Client: The target is a DUF3126 domain-containing protein, with this sequence: MKPAEIQAVQAHLRRLLGTQKLTIRAAQTRNGPVELLVDGETIGTVDRDDEDGEVAYHITISVLSEDLPLN

The starting antibody Fv is: VH: QVQLVQSGAEVKKPGSSVKVSCKASGGTLNTYLISWVRQAPGQGLEWMGGIFPSDGSTNYAQKFQGRVTITADESTSTAYMELSSLRSEDTAVYYCARSKRRFQSRYWLEIWGQGTMVTVSS VL: DIQMTQSPSTLSASVGDRVTITCRASQSVYRALAWYQQKPGKAPKLLIYKASRLQSGVPSRFSGSGSGTEFTLTISSLQPDDFATYYCQQTFELPITFGGGTKVEIK

Predicted complex (target, then binder):
Amino acid sequence: MKPAEIQAVQAHLRRLLGTQKLTIRAAQTRNGPVELLVDGETIGTVDRDDEDGEVAYHITISVLSEDLPLN
Amino acid sequence: QVQLVQSGAEVKKPGSSVKVSCKASGGTLNTYLISWVRQAPGQGLEWMGGIFPSDGSTNYAQKFQGRVTITADESTSTAYMELSSLRSEDTAVYYCARSKRRFQSRYWLEIWGQGTMVTVSS
Amino acid sequence: DIQMTQSPSTLSASVGDRVTITCRASQSVYRALAWYQQKPGKAPKLLIYKASRLQSGVPSRFSGSGSGTEFTLTISSLQPDDFATYYCQQTFELPITFGGGTKVEIK
Repeated sequence: MKPAEIQAVQAHLRRLLGTQKLTIRAAQTRNGPVELLVDGETIGTVDRDDEDGEVAYHITISVLSEDLPLN
Repeated sequence: QVQLVQSGAEVKKPGSSVKVSCKASGGTLNTYLISWVRQAPGQGLEWMGGIFPSDGSTNYAQKFQGRVTITADESTSTAYMELSSLRSEDTAVYYCARSKRRFQSRYWLEIWGQGTMVTVSS
Repeated sequence: DIQMTQSPSTLSASVGDRVTITCRASQSVYRALAWYQQKPGKAPKLLIYKASRLQSGVPSRFSGSGSGTEFTLTISSLQPDDFATYYCQQTFELPITFGGGTKVEIK
């Protein structure tokens, strides 16, 4: 993803979800993931899909069981 | 239990290369960050680089960029670190380590190999 | 790159003492901070992750605290097994960086 795309998707998600704590970080390795962060913690990834000539951005969020207050 | 078993100690001449292996037993490397960390005698820990074996992506510390190559073989659950153009200051113990969690920013190095002593002398 | 600074570099203590080791990051690492213990001739061992979470099998006398740029490892009552070198490590971004280490020696 280009820097401009990252900024645009980030702004859109912040607006949609009502928070300024959300950040999209460019891949730190070649072919590595574009990361979605909240308060500096990576919670998911962003994948650009341009199949059929239309561009979409897929957001995958993982909730880890160790982060839940389950016994 | 997952264990990381490294190849044996090596003595090398300046200007040569060394390739250290790190084999996982009782588990997988594929979904974790595999790091290489070195420690010169009496010195602290220094991260050299790492690999995500699932897609082969790597990151190298700037100090080692151009001299280090980290690879992985998923079929044998083995990671490799090759350091070229060896100098006497490369004498150190070289560790491999597997992260506690998958790549989602949780690179706490939970499982460590036993270390491989590499001595560079003329 | 994020610089990690540990203090003190060496600490002399007696069994039963409360020991405190400090780690500072050059920029916020939030809670992406780990502590490791290393004994001579051995690989490092993970003690604390995510600033304050105790790794399985680590005695409860070890605790971690802090967030952002300043972190503390505390040993509430030092035991003979605790004489070792301790390292902090940030994992907020690559490259991973370690503190310079704190050697805890018998007084």

Consultant: All structures and binding changes discussed here are computed predictions, not laboratory measurements.

Client: The first step is H:F52->H, H:S57->N and H:Q104->M, numbering sequentially along the heavy (H:) and light (L:) chains and leaving target residues unprefixed. What do the original residues touch, and what happens?

Consultant: H:F52 rests on T29, H:S57 hydrogen-bonds to T29, and H:Q104 to S62. The step is predicted to be neutral, so the starting design remains the incumbent. The T29 contacts fade, while H:M104 meets T42 and H:R106 gains hydrogen bonds to T42 and the G40 backbone. Gains and losses may cancel.

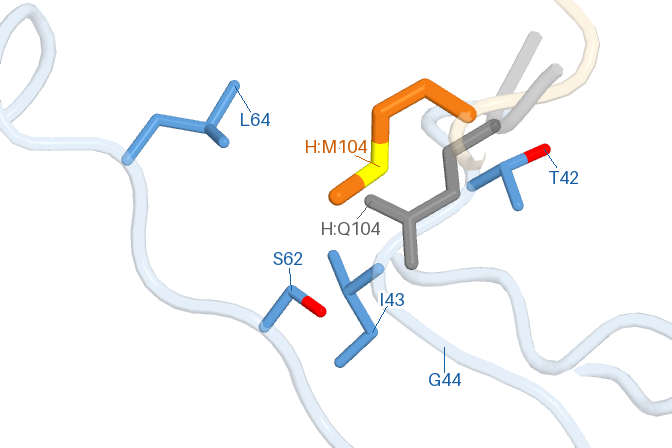
H:Q104->M near target T42, S62 and L64, with the old side chain gray, the new one orange and target residues blue. Only one of the repeated predictions is pictured each time, with dashes for its possible hydrogen bonds; the discussion ignores those that don't recur across predictions.

Client: What about H:D55->R, H:Q104->L and L:A32->Q? H:D55 grazes N31, H:Q104 bonds to S62, and L:A32 has no lasting contact.

Consultant: This is predicted to bind more tightly and becomes the incumbent. H:R55 reaches P33, H:L104 lies against T42, I43 and S62, and L:Q32 meets G40 and E41. H:S105 also gains a hydrogen bond to E35. Leucine plausibly suits the partly nonpolar strand surface, though any of the mutations could contribute.

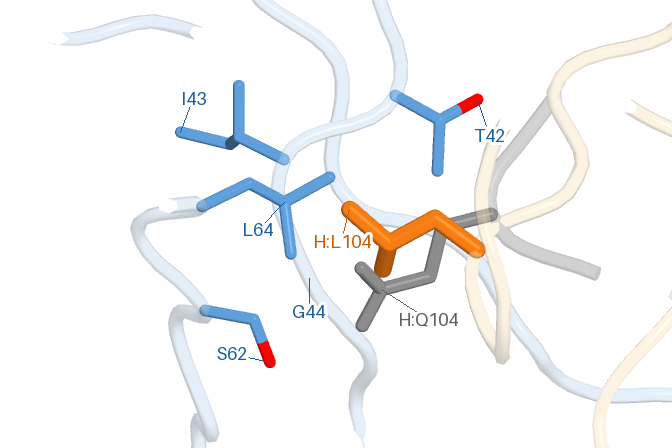
H:Q104->L beside target T42, I43 and S62.

Client: Next come H:R55->S, H:S105->P and L:E93->S. The old residues respectively touch P33, bond to E35, and brush R25 and Q28.

Consultant: The step is predicted to be strongly beneficial, and all three carry forward. H:P105 nestles against P33, E35 and T42, H:Y107 now bonds to E35, and H:F103 meets L64. Both new serines make only faint contact. Proline may stiffen CDR-H3 in a fitting shape while adding nonpolar surface, but its effect is not isolated.

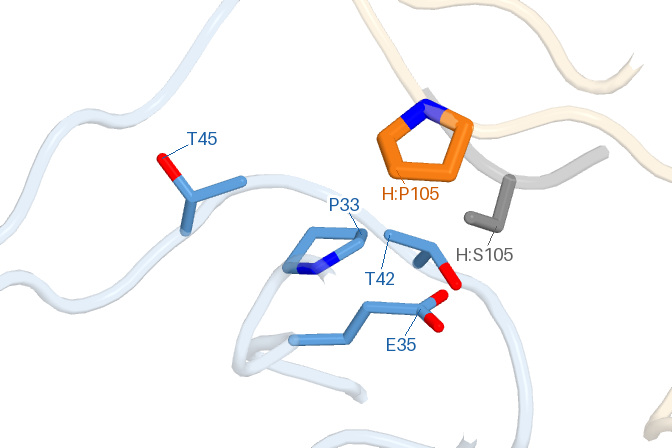
H:S105->P beside target P33, E35 and T42.

Client: And H:L104->Y, H:R106->N and L:Y30->Q? H:L104 now covers I43, G44, S62 and L64, H:R106 skims L64, and L:Y30 leans on D39 and G40.

Consultant: That ranks far lower. The pose shifts, H:Y104 trades L64 for T42, H:N106 loses touch, and L:Q30 bonds to the G40 backbone. H:Y107 loses its bonds to Q28 and E35. The bulkier tyrosine may displace the loop.

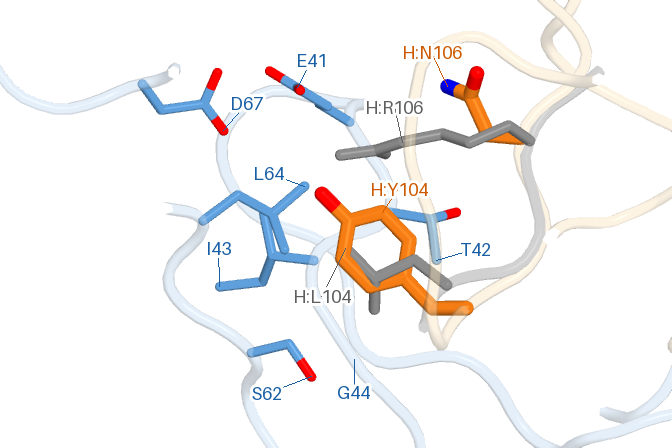
H:L104->Y and H:R106->N near target T42, I43, S62 and L64.

Client: How do H:F52->V, H:S57->H and H:Y107->F fare? H:F52 contacts T29 and P33, H:S57 bonds to T29, and H:Y107 bonds to Q28 and E35.

Consultant: They come out behind in the prediction. H:H57 touches N31, but H:V52 and H:F107 have no stable contact. Valine probably falls short of the target loop, and phenylalanine lacks tyrosine's hydrogen-bonding hydroxyl.

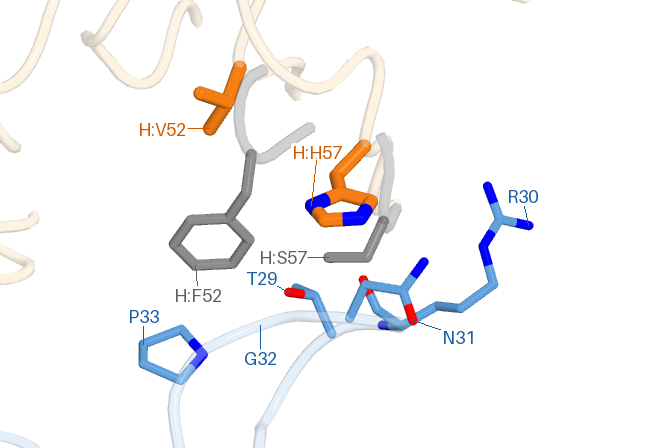
H:S57->H and H:F52->V along the target loop from T29 to P33.

Client: Suppose we make H:L104->E, H:P105->N and H:Y107->T, in the CDR-H3 stretch that covers I43, L64, P33 and E35.

Consultant: This is predicted to destabilize the complex severely. No reliable binding arrangement emerges, so new contacts cannot be read. Putting charge and polarity where leucine and proline sit is a plausible cause, as is losing the tyrosine.

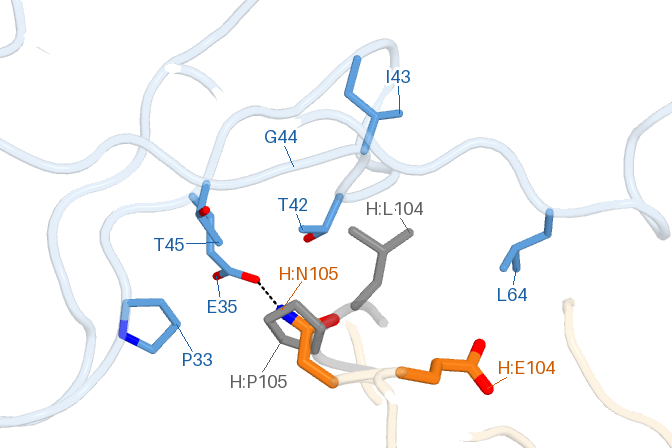
H:P105->N and H:L104->E with target P33, E35, T42 and I43.

Client: What of H:F52->E, L:R53->N and L:F92->M? H:F52 lies on T29 and P33, and L:R53 pairs with D67. L:F92 covers L37 and G40 while its backbone bonds to R25.

Consultant: Weaker binding is predicted. H:E52 only skims the loop, L:N53 loses the salt bridge, and L:M92 keeps R25 and G40 but lets go of L37. Less nonpolar contact and the lost charge pair could both matter.

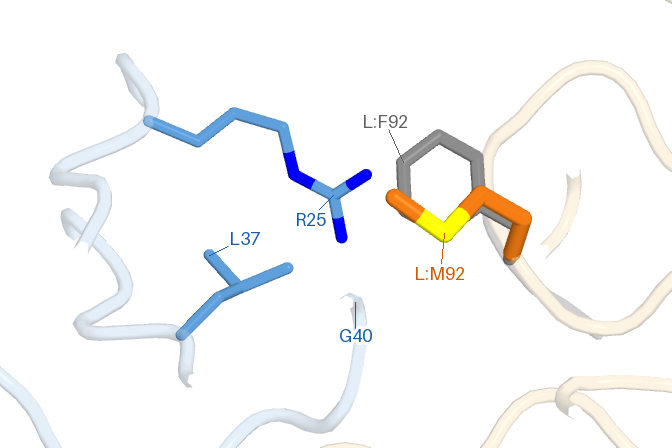
L:F92->M near target R25, L37 and G40.

Client: Then H:R101->S, H:Y107->T and L:F92->T? H:R101 forms a salt bridge with E66, H:Y107 bonds to Q28 and E35, and L:F92 covers L37 and G40.

Consultant: The design falls far behind in the prediction. H:S101 just brushes L64, H:T107 is out of contact, and L:T92 retains only the backbone bond to R25. Threonine seems too short to replace either ring.

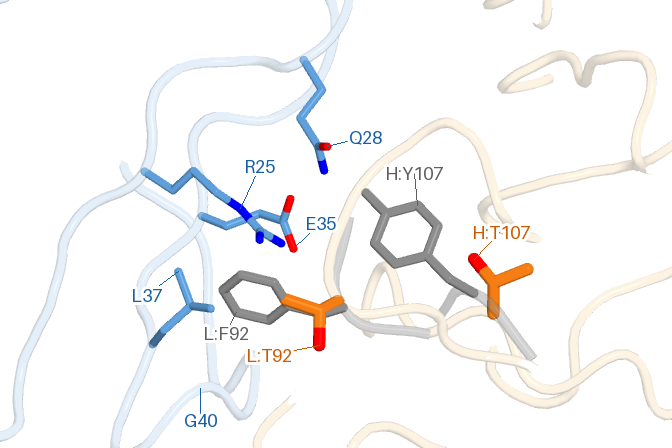
L:F92->T and H:Y107->T near target Q28, E35, L37 and G40.

Client: Consider H:F52->L, L:F92->I and L:L94->S. The phenylalanines sit against T29 and P33, and L37 and G40, respectively. L:L94 touches Q28 and bonds to it through the backbone.

Consultant: These are predicted to be strongly deleterious. L:S94 preserves the Q28 contacts, but H:L52 hardly reaches its loop and L:I92 loses L37 and G40. Hydrophobicity alone seems insufficient, perhaps because these shallow surfaces need a broad ring.

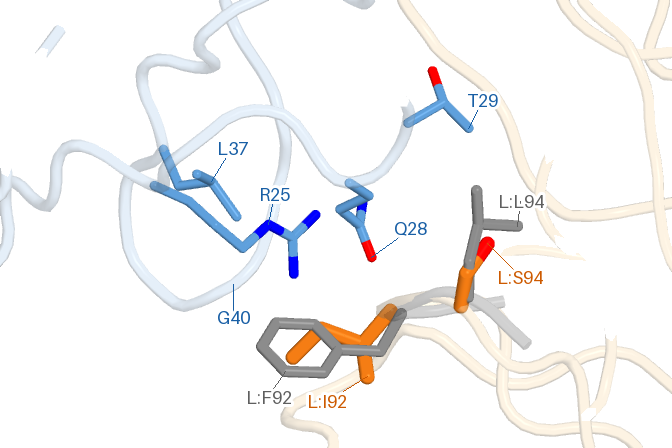
L:F92->I and L:L94->S near target R25, Q28, L37 and G40.

Client: What happens with H:P105->A, L:K50->T and L:F92->M? H:P105 contacts P33, E35 and T42, L:K50 bridges E41 and D67, and L:F92 covers L37 and G40.

Consultant: The design ranks much lower, with no dependable placement on the target. L:M92 still allowed a defined complex earlier, which points tentatively to the loss of the proline, the lysine's charge, or both.

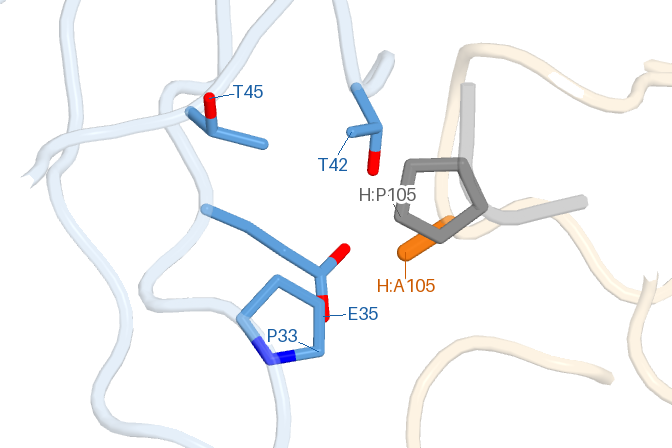
H:P105->A with target P33, E35, T42 and T45.

Client: Now take H:N59->I, H:R106->M and H:Y107->F. H:N59 touches T29 and bonds to the Q28 backbone, H:R106 grazes L64, and H:Y107 bonds to Q28 and E35.

Consultant: This is predicted to bind more weakly. H:I59 keeps only T29, H:M106 remains peripheral, and H:F107 merely brushes Q28. H:F103 also leaves L64. The added nonpolar character apparently fails to repay the lost hydrogen bonds.

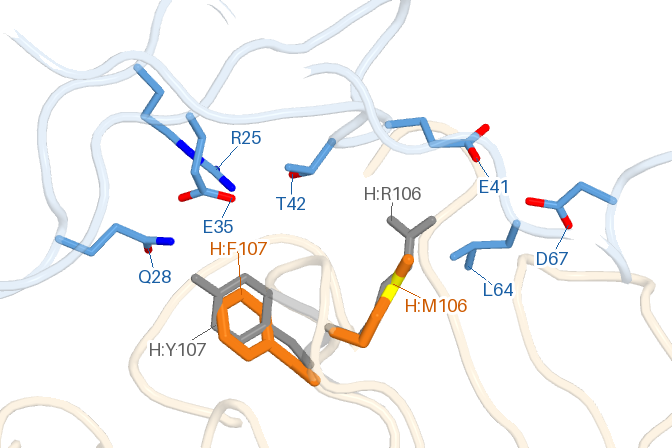
H:Y107->F and H:R106->M near target Q28, E35 and L64.

Client: And L:Y30->I, L:R53->G and L:F92->L? L:Y30 rests on D39 and G40, L:R53 pairs with D67, and L:F92 spans L37 and G40.

Consultant: A large destabilization is predicted. L:I30 holds only D39, L:G53 makes no contact, and L:L92 keeps just its backbone bond. Glycine has no side chain, so G40 probably offers a flat spot that rings cover better than branched residues do.

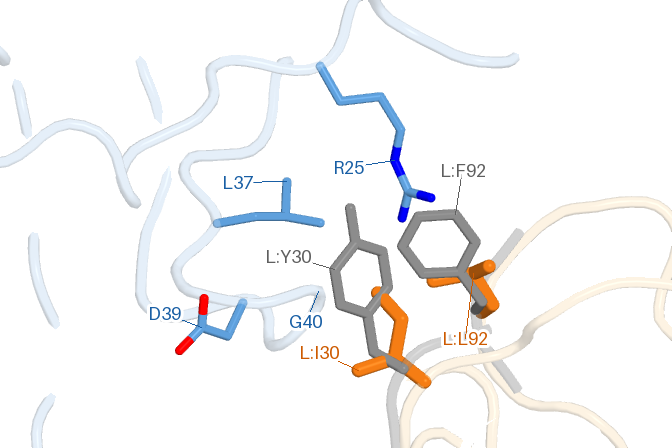
L:F92->L and L:Y30->I around target L37, D39 and G40.

Client: How about H:R101->S, L:Y49->R and L:S93->E? H:R101 pairs with E66, framework residue L:Y49 skims E66, and L:S93 lightly touches R25 and Q28.

Consultant: The combination comes out ahead in the prediction and becomes the incumbent. H:S101 gives up E66 and L:E93 stays marginal, but L:R49 and H:R106 now pair with D67 in place of L:R53. The acidic patch seems to accept different positive partners, even with H:E110 now close to E66. H:R101 therefore looks dispensable here.

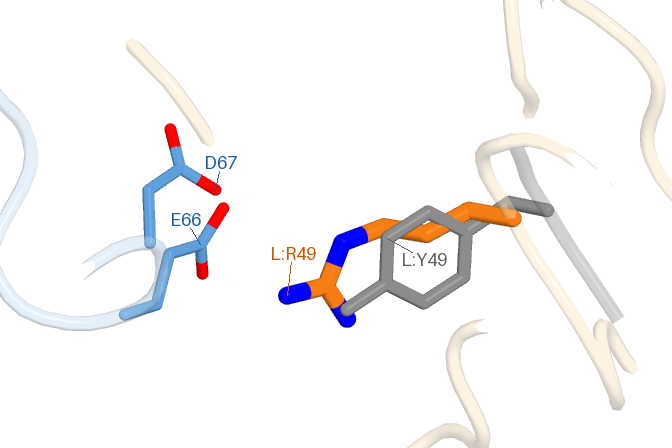
L:Y49->R near target E66 and D67.

Client: Next are H:P105->M, H:Y107->H and L:R49->K. H:P105 sits against P33, E35, T42 and T45, H:Y107 bonds to Q28 and E35, and L:R49 pairs with D67.

Consultant: They are predicted to be deleterious. L:K49 pairs with E66 and L:R53 regains D67, but H:M105 and H:H107 make only glancing contacts. Since the charge pairing survives, a looser CDR-H3 fit is the likelier cause.

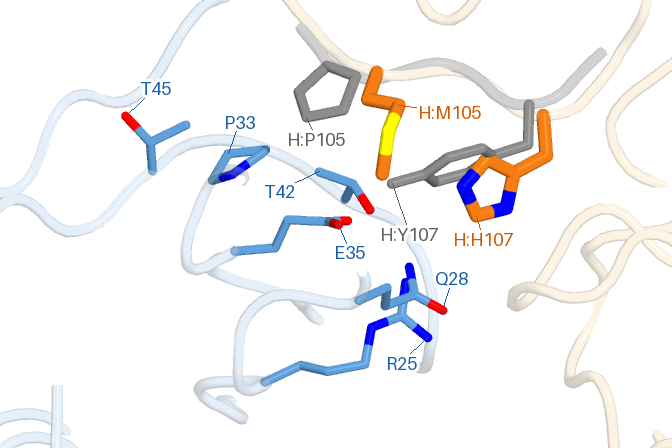
H:P105->M and H:Y107->H near target Q28, P33, E35 and T42.

Client: What do H:F52->I, H:Y107->F and L:R49->Y do? Those positions currently engage T29 and P33, Q28 and E35, and D67, respectively.

Consultant: The result ranks lower. H:I52 scarcely reaches T29, H:F107 lies against Q28 without hydrogen bonding, and L:Y49 loses the salt bridge. Every step removing this hydroxyl loses the E35 bond, which suggests it matters, although other mutations always accompany the change.

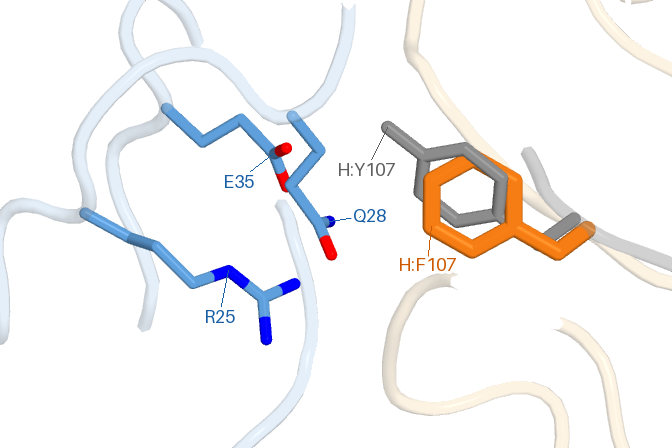
H:Y107->F near target R25, Q28 and E35.

Client: What about H:S101->N, H:P105->G and L:L94->R? H:S101 brushes L64, H:P105 fits among P33, E35, T42 and T45, and L:L94 holds Q28.

Consultant: Much weaker binding is predicted. H:N101 meets L64 and L:R94 adds a bond to Q28, but H:G105 retains only a trace of T42 contact. Heavy-chain contacts with the T29 to P33 loop also thin out. Glycine probably sacrifices both proline's surface and its rigidity.

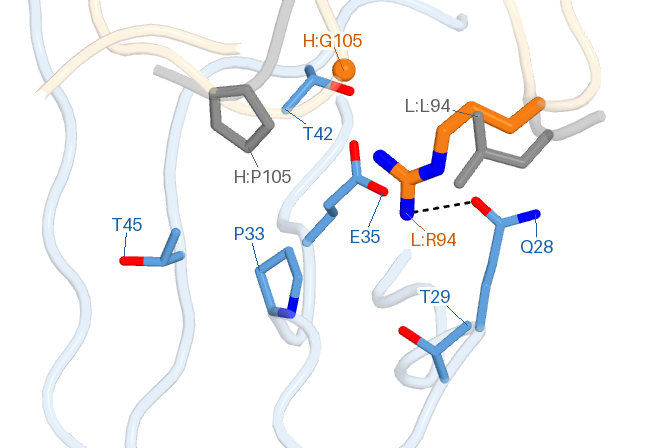
H:P105->G and L:L94->R near target Q28, P33, E35 and T42.

Client: And H:F52->M, H:S57->N and H:S101->R? H:F52 contacts T29 and P33, H:S57 bonds to T29 and the R30 backbone, and H:S101 grazes L64.

Consultant: This lands far behind in the prediction. H:M52 still covers the loop, H:N57 keeps R30 but drops T29, and H:R101 regains E66. H:P105 and H:Y107 lose some packing, but the contacts do not explain so large a fall.

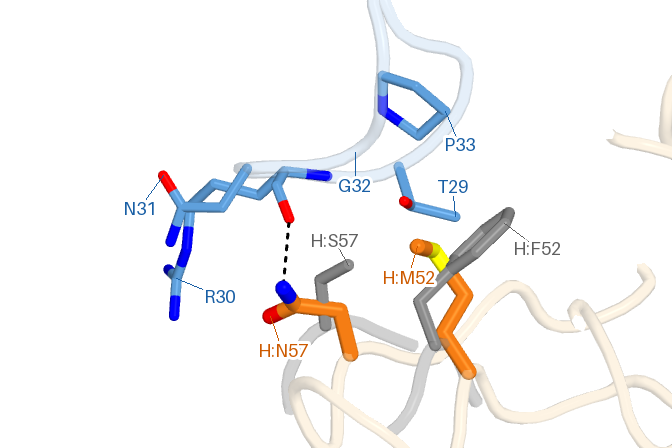
H:S57->N and H:F52->M beside target T29, R30 and P33.

Client: What follows from H:S55->R, H:N59->D and L:R49->N? H:S55 touches N31, H:N59 meets T29 and bonds to the Q28 backbone, and L:R49 pairs with D67.

Consultant: The step is predicted to stabilize the complex and becomes the incumbent. H:R55 lies along G32 and P33, bonds to the G32 backbone and forms a salt bridge with D47. H:D59 keeps only T29, and L:N49 loses contact. Arginine's reach to another acidic residue may outweigh those losses, though it is not tested alone.

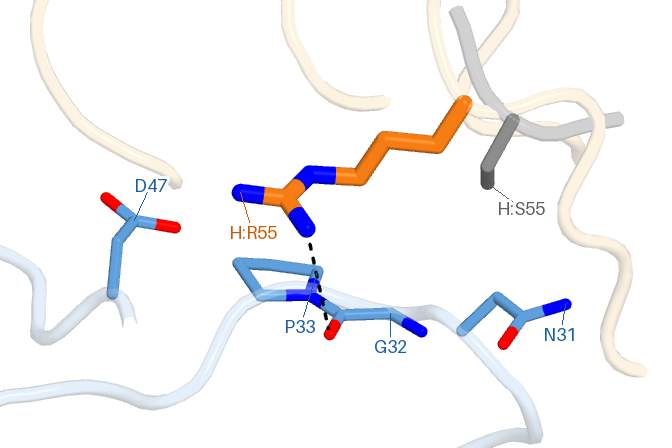
H:S55->R beside target G32, P33 and D47.

Client: Which design is best overall?

Consultant: This last incumbent, which ranks far higher than the start and has a confidently predicted interface. It carries H:D55->R, H:N59->D, H:R101->S, H:Q104->L, H:S105->P, L:A32->Q and L:Y49->N.

Its sequence is: VH: QVQLVQSGAEVKKPGSSVKVSCKASGGTLNTYLISWVRQAPGQGLEWMGGIFPSRGSTDYAQKFQGRVTITADESTSTAYMELSSLRSEDTAVYYCARSKSRFLPRYWLEIWGQGTMVTVSS VL: DIQMTQSPSTLSASVGDRVTITCRASQSVYRQLAWYQQKPGKAPKLLINKASRLQSGVPSRFSGSGSGTEFTLTISSLQPDDFATYYCQQTFELPITFGGGTKVEIK

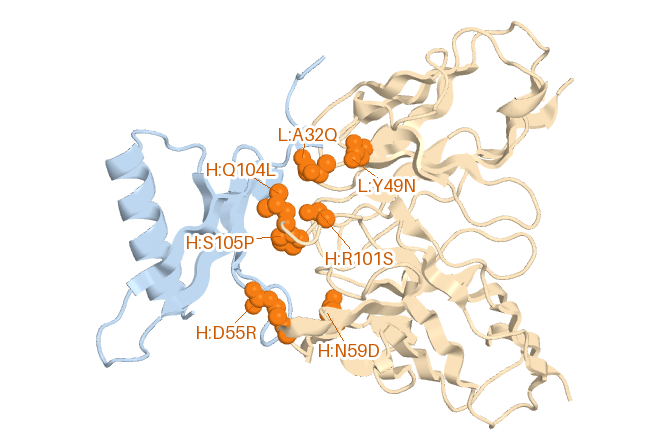
The whole final complex, with the target pale blue, the binder pale orange and side chains that differ from the start as orange spheres.

Client: So what does this target want from a binder?

Consultant: The predictions favor a compact, nonpolar CDR-H3 tip, with leucine at H:104 over I43, G44, S62 and L64, and proline at H:105 against P33, E35, T42 and T45. Beside them, tyrosine at H:107 supplies hydrogen bonds to Q28 and E35.

They also favor aromatic rings at H:52 for T29 and P33, at L:92 for L37 and G40, and at L:30 for D39 and G40. A small serine at H:57 bonds to the target loop's backbone. Positive residues suit the acidic sites: H:R55 for D47, L:K50 for E41 and D67, and L:R53 and H:R106 for E66 and D67. Arginine appears optional at H:101 and L:49.

The predictions disfavor replacing those rings with branched side chains, removing the H:107 hydroxyl or H:105 proline, putting bulk or charge at H:104, and stripping the charge from L:50 or L:53. Because mutations always come in groups, these preferences remain inferences.